A nanobody against an HMA domain from Xanthomonadaceae

A leucine on a beta strand marked the site on this HMA domain-containing protein from Xanthomonadaceae. Around it lay polar strand residues, a proline-bearing loop and an acidic helix. The structures and binding outcomes described here were all computed predictions, not experimental measurements.

Target sequence: MTQFRISLSGTAPDLQVLEDALQDADPSVLLDIEPLSRVLRISTLLDEHSLLPALGRGGLSISAAQLERVPSECCGGCGG

Starting nanobody: QVQLQESGGGLVEAGGSLRLSCLGSGLTLSGKPIGWFRQAPGKEREFVASIRGIGDKTNYADSVKGRFTISRDNAKNTVYLQMSSLKPEDTAVYYCAGFLGEHGLVWGQGTQVTVSS

Here is the predicted structure of the unmutated complex.
């Protein structure tokens, strides 16, 4: 599972439409909008090449530069 | 501070039933998408079921459709996975996960389910 973050710069997308499009491509997807920063959060098995078109079908057309990949695991004891 | 805690795992005979619970601590699960995943020994973690935050729409892996049901009880801040018609291949550690708090995806510690034949 890979986490992605997208900073929304305009009107918030329709989460139902996005979720439908993403679940069609990846049934395991989890999606929400972080309330404080208006960041769209996505957990998925898709890579960037597959994720961007699925987002577009869901009504969110963005560039790869707007798509931030987030490390999904952090072992305890994050000293380095 | 934000935690998910799974419970309800155990040893059960094939054909039996178990209900797993995913309890939220430090925040509300209401309105949040929650997923159940499992990992069998020597295998990668796989998707089992999910429930959306809005509308409570559910989704299931093909291997569990018709046998497992995910549900939400907002009064108890808990998401459930009702497992029925259990098979030995359902043996795994079951995890719940969700986008909780400001940090991102949070995983529980897992609960062991063992299905004997």
């Amino acid at each position: 599972m890979t986490q992605f973050r997208i900073s929304l710069s305009g009107t918030a997308p329709d989460l139902q439409v996005l979720e439908d499009a993403l679940q069609d491509a990846d049934p395991s997807v989890l999606l929400d909008i972080e309330p404080l920063s208006r960041v769209l959060r996505i957990s998925t098995l898709l890579d960037e090449h597959s994720l961007l078109p699925a987002l577009g079908r869901g009504g969110l057309s963005i560039s790869a530069a707007q798509l931030e990949r987030v490390p999904s695991e952090c072992c305890g004891g994050c000293g380095g | 501070q934000v935690q998910l805690q799974e419970s309800g795992g155990g040893l059960v005979e094939a054909g039996g039933s178990l209900r797993l619970s995913c309890l939220g601590s430090g925040l509300t699960l209401s309105g949040k998408p929650i997923g159940w995943f499992r990992q069998a020994p020597g295998k990668e973690r796989e998707f089992v079921a999910s429930i959306r935050g809005i509308g409570d729409k559910t989704n299931y892996a093909d291997s569990v459709k018709g046998r497992f049901t995910i549900s939400r009880d907002n009064a108890k801040n808990t998401v459930y996975l009702q497992m029925s018609s259990l098979k030995p291949e359902d043996t795994a550690v079951y995890y719940c996960a969700g986008f909780l708090g400001e940090h991102g995806l949070v995983w529980g510690q897992g609960t062991q389910v063992t299905v004997s034949s």

Residues are numbered sequentially along each chain, without an antibody numbering scheme. Substitutions were always in the binder, and each step was compared with the baseline, the best design up to that point.

At the start, the binder's framework residues F37 and F47 rested on target M1 and L30 and on target P27 and S28, respectively. In CDR2, R52 and K57 formed salt bridges with the target helix. In CDR3, F99 lay across the target's strands, with L105 against target Q3.

The first step, P33I, L100F and G101A, was favored by the calculation and became the baseline. In CDR1, P33 had only grazed the target, whereas I33 settled against target E19, L30 and L31. In CDR3, F100 made marginal contact and A101 kept the backbone hydrogen bond to target R41. Better nonpolar packing by isoleucine was a plausible explanation, though the substitutions were not separated.

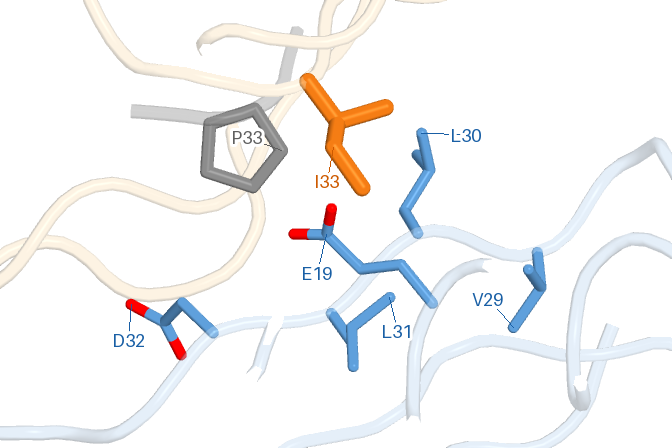
P33I beside target E19, L30, L31 and D32, with the old side chain in gray, the new one in orange and target residues in blue. The close-ups each come from a single predicted structure, whose polar contacts are dashed; some don't hold up in repeat predictions, and the text doesn't count them.

The calculation strongly disfavored the second step, I33P, R52G and F100L. Proline lost isoleucine's contacts with target E19 and L31, and glycine gave up the salt bridges from R52 to target E19 and D20. Position 100 remained peripheral. The pose shifted and binder F37 left target L30, suggesting that too much support had been removed at once.

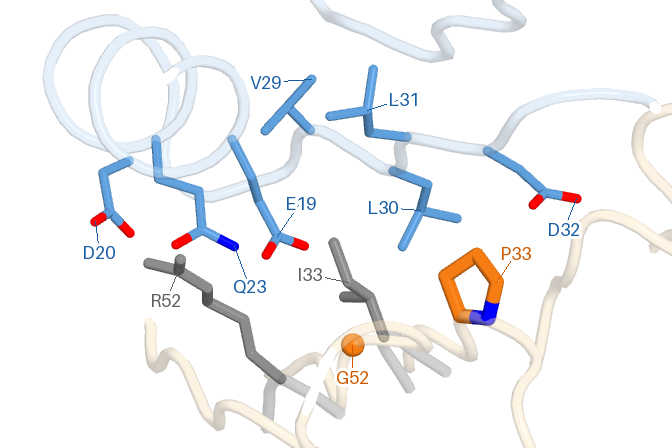
I33P and R52G with target E19, D20, Q23, L30 and L31.

Step three, K57R, F100L and G104P, left the prediction essentially unchanged, and the baseline stayed. Lysine had paired with target D20 alone, while arginine also reached D24 and hydrogen-bonded to Q23. The CDR3 substitutions only skimmed target R41. Possibly offsetting the gains, binder R52 lost its own bond to Q23, and binder E102 came close to the like-charged target E34.

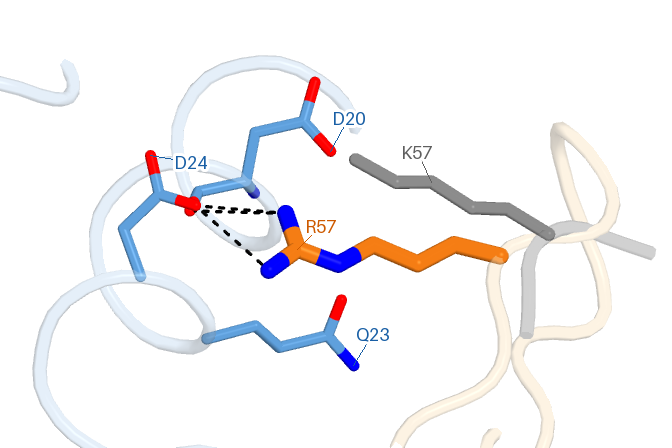
K57R with target D20, Q23 and D24.

F99Y with E102G, the fourth step, was favored and carried forward. Tyrosine preserved phenylalanine's contacts with target L30, L31, D32, R41, I42 and S43, adding hydrogen bonds to Q3 and the backbone of I42 and S43. Glycine removed an acid from beside target E34 and bonded to that residue through its backbone. Either could have helped. Binder A101 meanwhile exchanged its bond to target R41 for contact with P35.

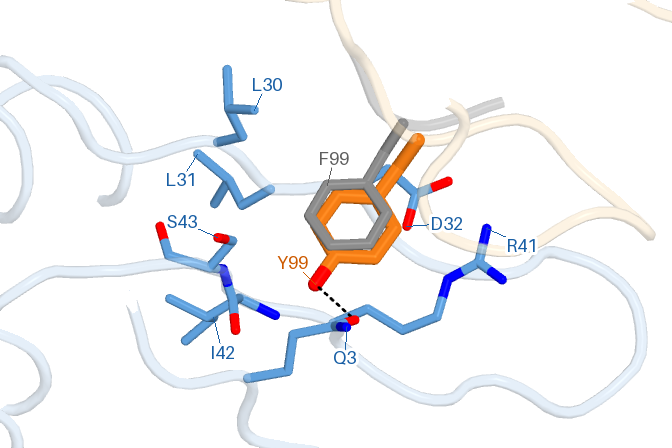
F99Y with target Q3, L30, R41, I42 and S43.

In step five, N59Y and G102P were heavily disfavored. Tyrosine in CDR2 lay more closely against target Q23 and P27 than asparagine had, but proline, which lacks an amide hydrogen and restricts the backbone, lost the bond to target E34. The salt bridges from binder R52 to target E19 and from K57 to target D20 also broke, although K57 found D24.

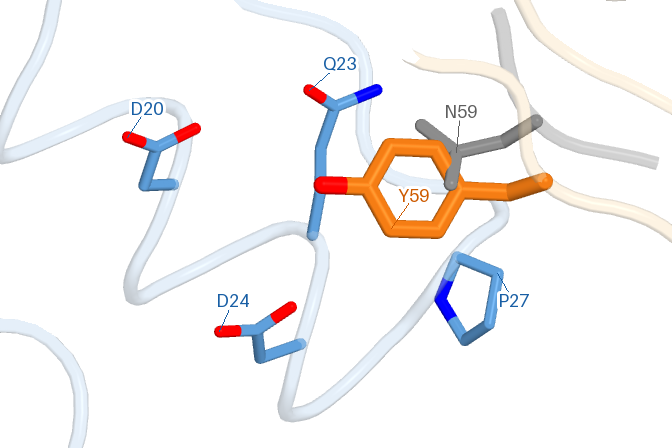
N59Y with target Q23 and P27.

Step six, R52Y and L105V, was also disfavored by a wide margin. Tyrosine covered the target helix and hydrogen-bonded to D20, but could not supply arginine's salt bridges. The shorter valine hardly reached target Q3, and binder F37 lost target M1 and L30. Both sides of the interface appeared to have loosened.

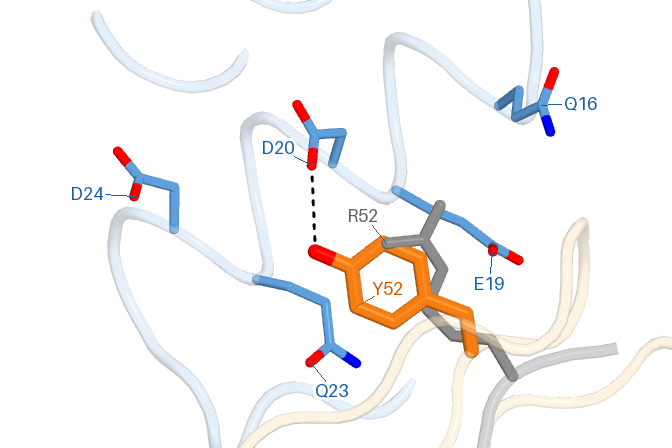
R52Y with target E19, D20 and Q23.

The calculation favored step seven, R52G, G53S and K57R, which became the baseline. Glycine again surrendered the salt bridges of R52. This time, however, S53 hydrogen-bonded to target E19, where G53 had made no lasting contact, and R57 engaged target D20, Q23 and D24. Binder S50 also gained a bond to the backbone of target P27. R52G and K57R had each appeared earlier without a gain, so their value probably depended on context, with serine and the new arginine together taking over the role of R52.

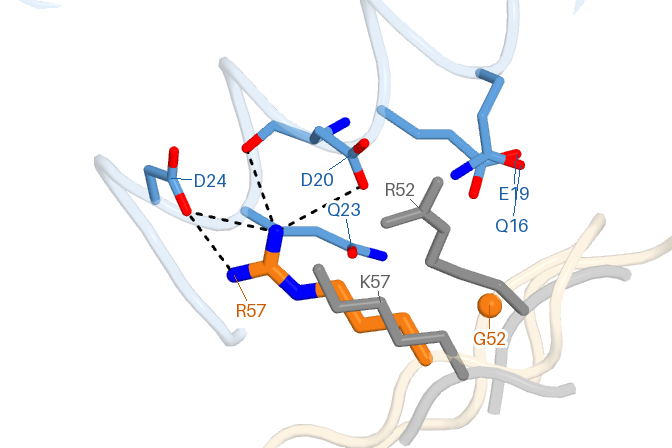
R52G and K57R with target E19, D20, Q23 and D24.

Step eight brought I54V, N59K and G98K, and the calculation weighed heavily against it. Valine gained contact with target Q16, but K59 lost asparagine's hydrogen bond to target Q23 and its contact with P27. K98, replacing a glycine near target L30, found no steady partner. Binder R57 also lost hydrogen bonds, suggesting a disturbed network along the helix.

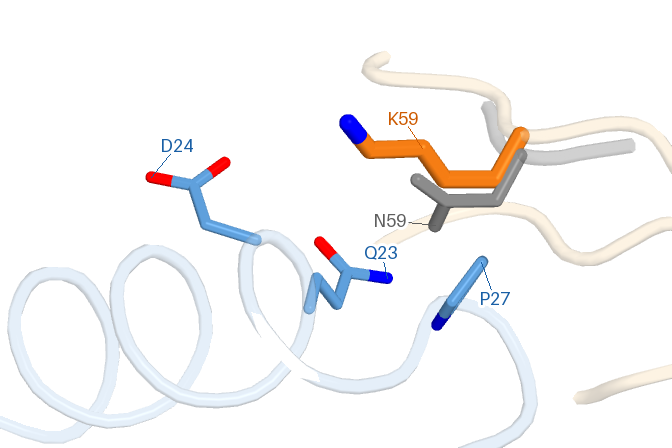
N59K with target Q23, D24 and P27.

The ninth step, Y99I, G102S and G104L, was strongly disfavored. Isoleucine covered much the same strand residues as tyrosine but made none of its hydrogen bonds. Serine lost glycine's backbone bond to target E34, and binder F100 lost a backbone bond to target R41. New contact between L104 and R41 apparently did not compensate.

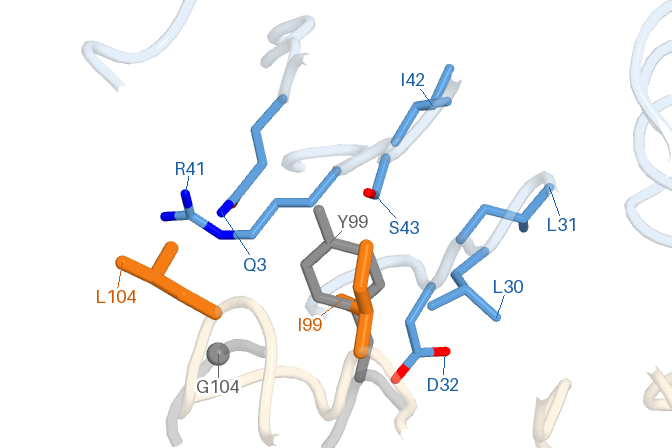
Y99I and G104L with target Q3, L30, R41, I42 and S43.

G35R, F100L and L105F, in step ten, were sharply disfavored. The binder could not be placed reliably, so the new contacts were unknown. F100 and L105 had met target R41 and Q3, and G35 had sat near target L30, where a long, charged side chain might have been hard to accommodate.

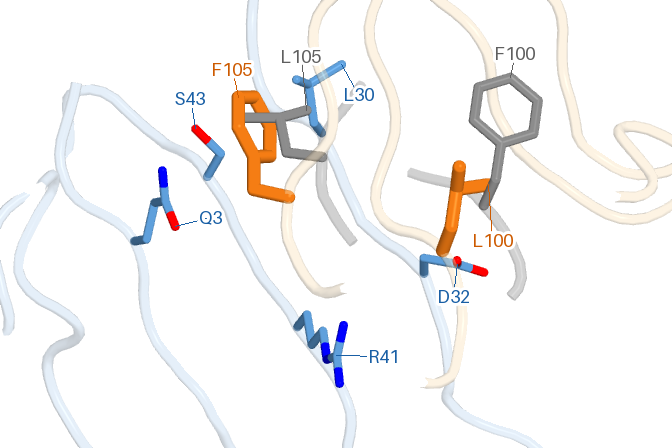
L105F and F100L with target Q3, L30, R41 and S43.

The calculation likewise strongly disfavored step eleven, G55T, A101K and G104W. No dependable binding arrangement emerged. G55 had lacked steady contact, A101 had rested on target P35, and G104 had lain near target R41. Crowding in CDR3 was conceivable, but no contacts were available to confirm it.

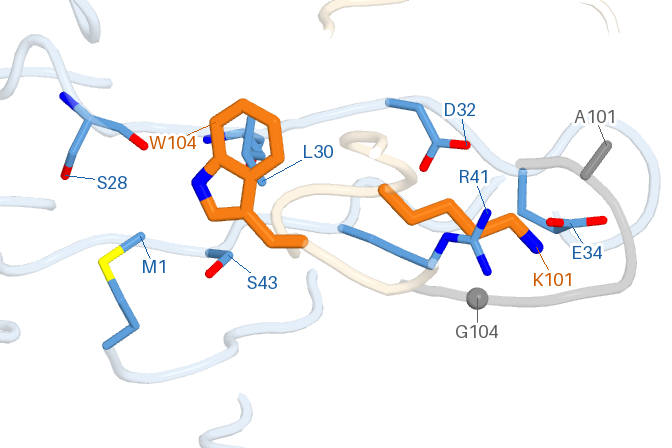
A101K and G104W, with the variant laid onto the baseline pose, near target D32, E34 and R41.

Step twelve, S50E, R57A and L105A, was disfavored by a large margin. The pose was again uncertain. The alanines removed the side chains that had met the target's acidic helix and Q3, while glutamate replaced the serine bonded to target P27. Losing a positive charge and adding a negative one would be expected to suit this acidic surface poorly.

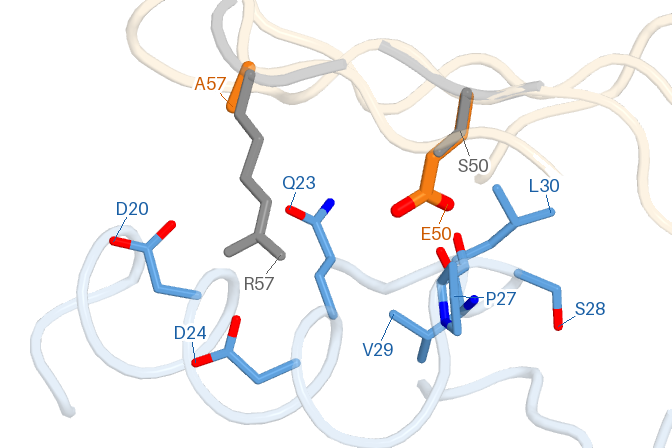
R57A and S50E, with the variant laid onto the baseline pose, near target D20, Q23, D24 and P27.

In step thirteen, I34W and Y99A were heavily disfavored. Tryptophan in CDR1 only brushed target L30, as isoleucine had. Alanine kept contact with target L30 and R41 but lost the rest of tyrosine's footprint and its hydrogen bonds. Binder A101 and G102 also lost target P35 and E34, consistent with Y99 having helped to position the loop.

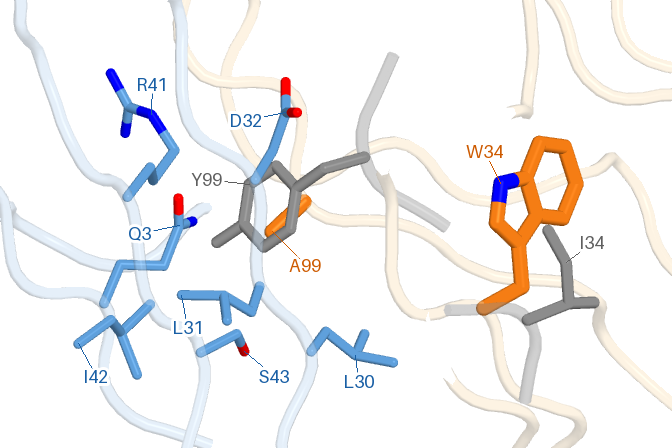
Y99A and I34W with target Q3, L30, D32, R41 and S43.

The calculation came down strongly against step fourteen, I33M, R57N and L105K. Methionine extended isoleucine's contacts to target Q23 and V29, and lysine left target Q3 to hydrogen-bond with S43. The short, neutral asparagine, however, scarcely met the helix, forfeiting the salt bridges to target D20 and D24. That loss was a likely contributor, and the effect of methionine alone remained unknown.

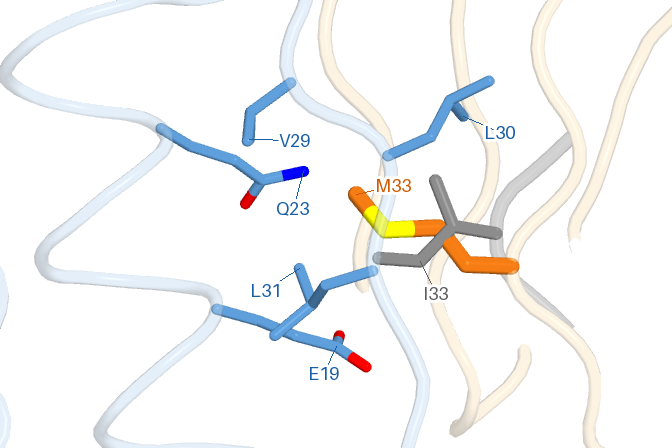
I33M with target E19, Q23, V29, L30 and L31.

Step fifteen, R57Q, G98K and Y99M, was strongly disfavored as well. Glutamine retained a hydrogen bond to target Q23 but no salt bridge, and K98 only grazed target D32. Methionine spanned tyrosine's patch without its hydrogen bonds, while the CDR3 backbone lost its bonds to target R41 and E34. Coverage alone seemed a poor replacement for polar pairing.

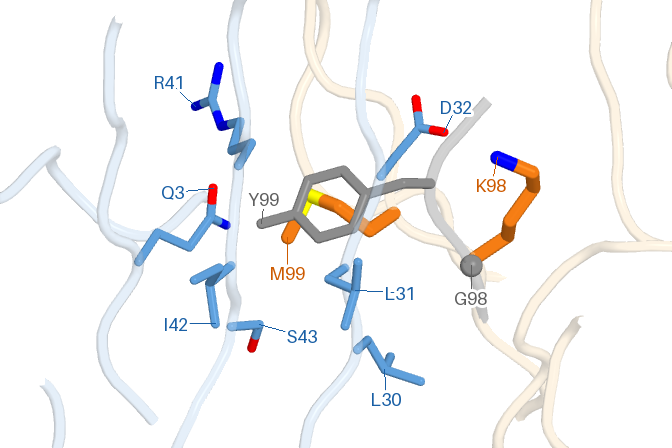
Y99M and G98K with target Q3, L30, D32, R41 and S43.

I33P, Y99F and G102S, the sixteenth step, were disfavored by a wide margin. Of isoleucine's partners, proline kept only target L31. Phenylalanine preserved the ring's contacts but not its hydrogen bonds, and serine again lost the link to target E34. The step undid much of what CDR1 and CDR3 had gained.

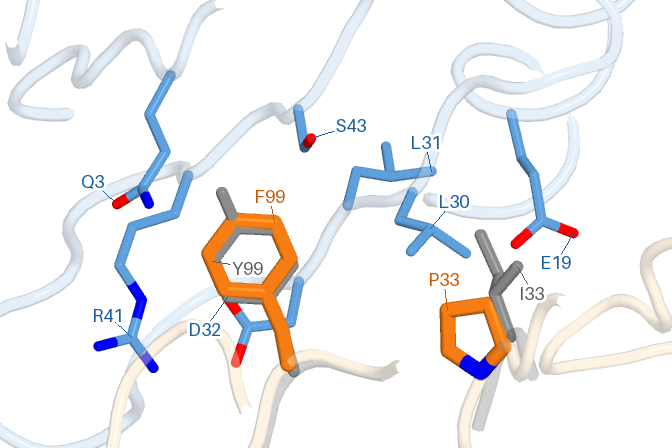
Y99F and I33P with target Q3, E19, L30, L31 and S43.

Step seventeen, R57K and Y99F, was plainly disfavored, though less severely. Lysine kept the salt bridges to target D20 and D24 but lost arginine's hydrogen bonds to Q23 and the D20 backbone. Phenylalanine lost the bonds to target Q3, I42 and S43. Since charge and ring were both preserved, the result pointed to hydrogen bonding, without showing which position mattered more.

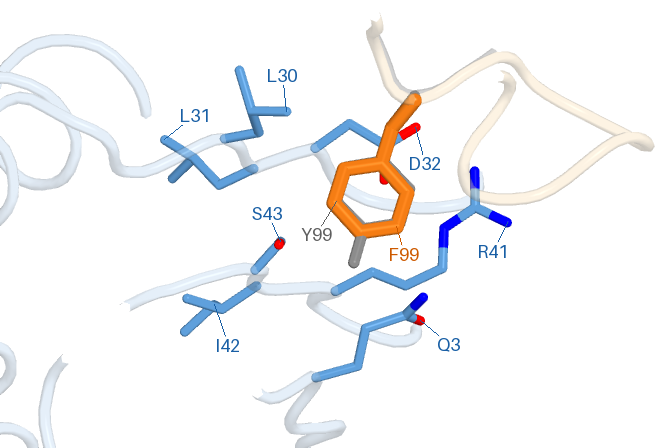
Y99F with target Q3, L30, I42 and S43.

The best design overall was that of step seven, carrying P33I, R52G, G53S, K57R, F99Y, L100F, G101A and E102G. The calculation favored it strongly over the start and modelled its interface with confidence.

Final nanobody: QVQLQESGGGLVEAGGSLRLSCLGSGLTLSGKIIGWFRQAPGKEREFVASIGSIGDRTNYADSVKGRFTISRDNAKNTVYLQMSSLKPEDTAVYYCAGYFAGHGLVWGQGTQVTVSS

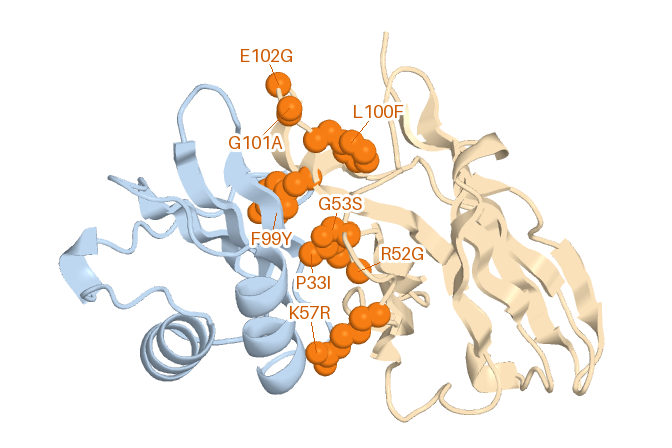
The whole final complex, with the target in pale blue, the binder in pale orange and side chains that differ from the start as orange spheres.

The predictions favored a binder that covered the region around target L30 and made hydrogen bonds on both sides of it. On the strands, this meant tyrosine at binder position 99, offering both a broad ring and a hydroxyl, supported by I33, L105 and the retained framework phenylalanines F37 and F47. On the acidic helix, it meant arginine at 57 for target D20, Q23 and D24, with small polar side chains at 50, 53 and 59 and glycine at 52. Near target P35 and E34, alanine at 101 and glycine at 102 were preferred.

Because substitutions were always combined, these preferences were inferences. The predictions argued against neutralizing position 57, removing R52 without other partners for the helix, losing the hydroxyl at 99, or replacing G102 with proline or serine. Bulky or charged residues at binder positions 35, 50, 98 and 101 appeared only in disfavored designs, and added contact area was seldom favored when it came with the loss of hydrogen bonds or salt bridges.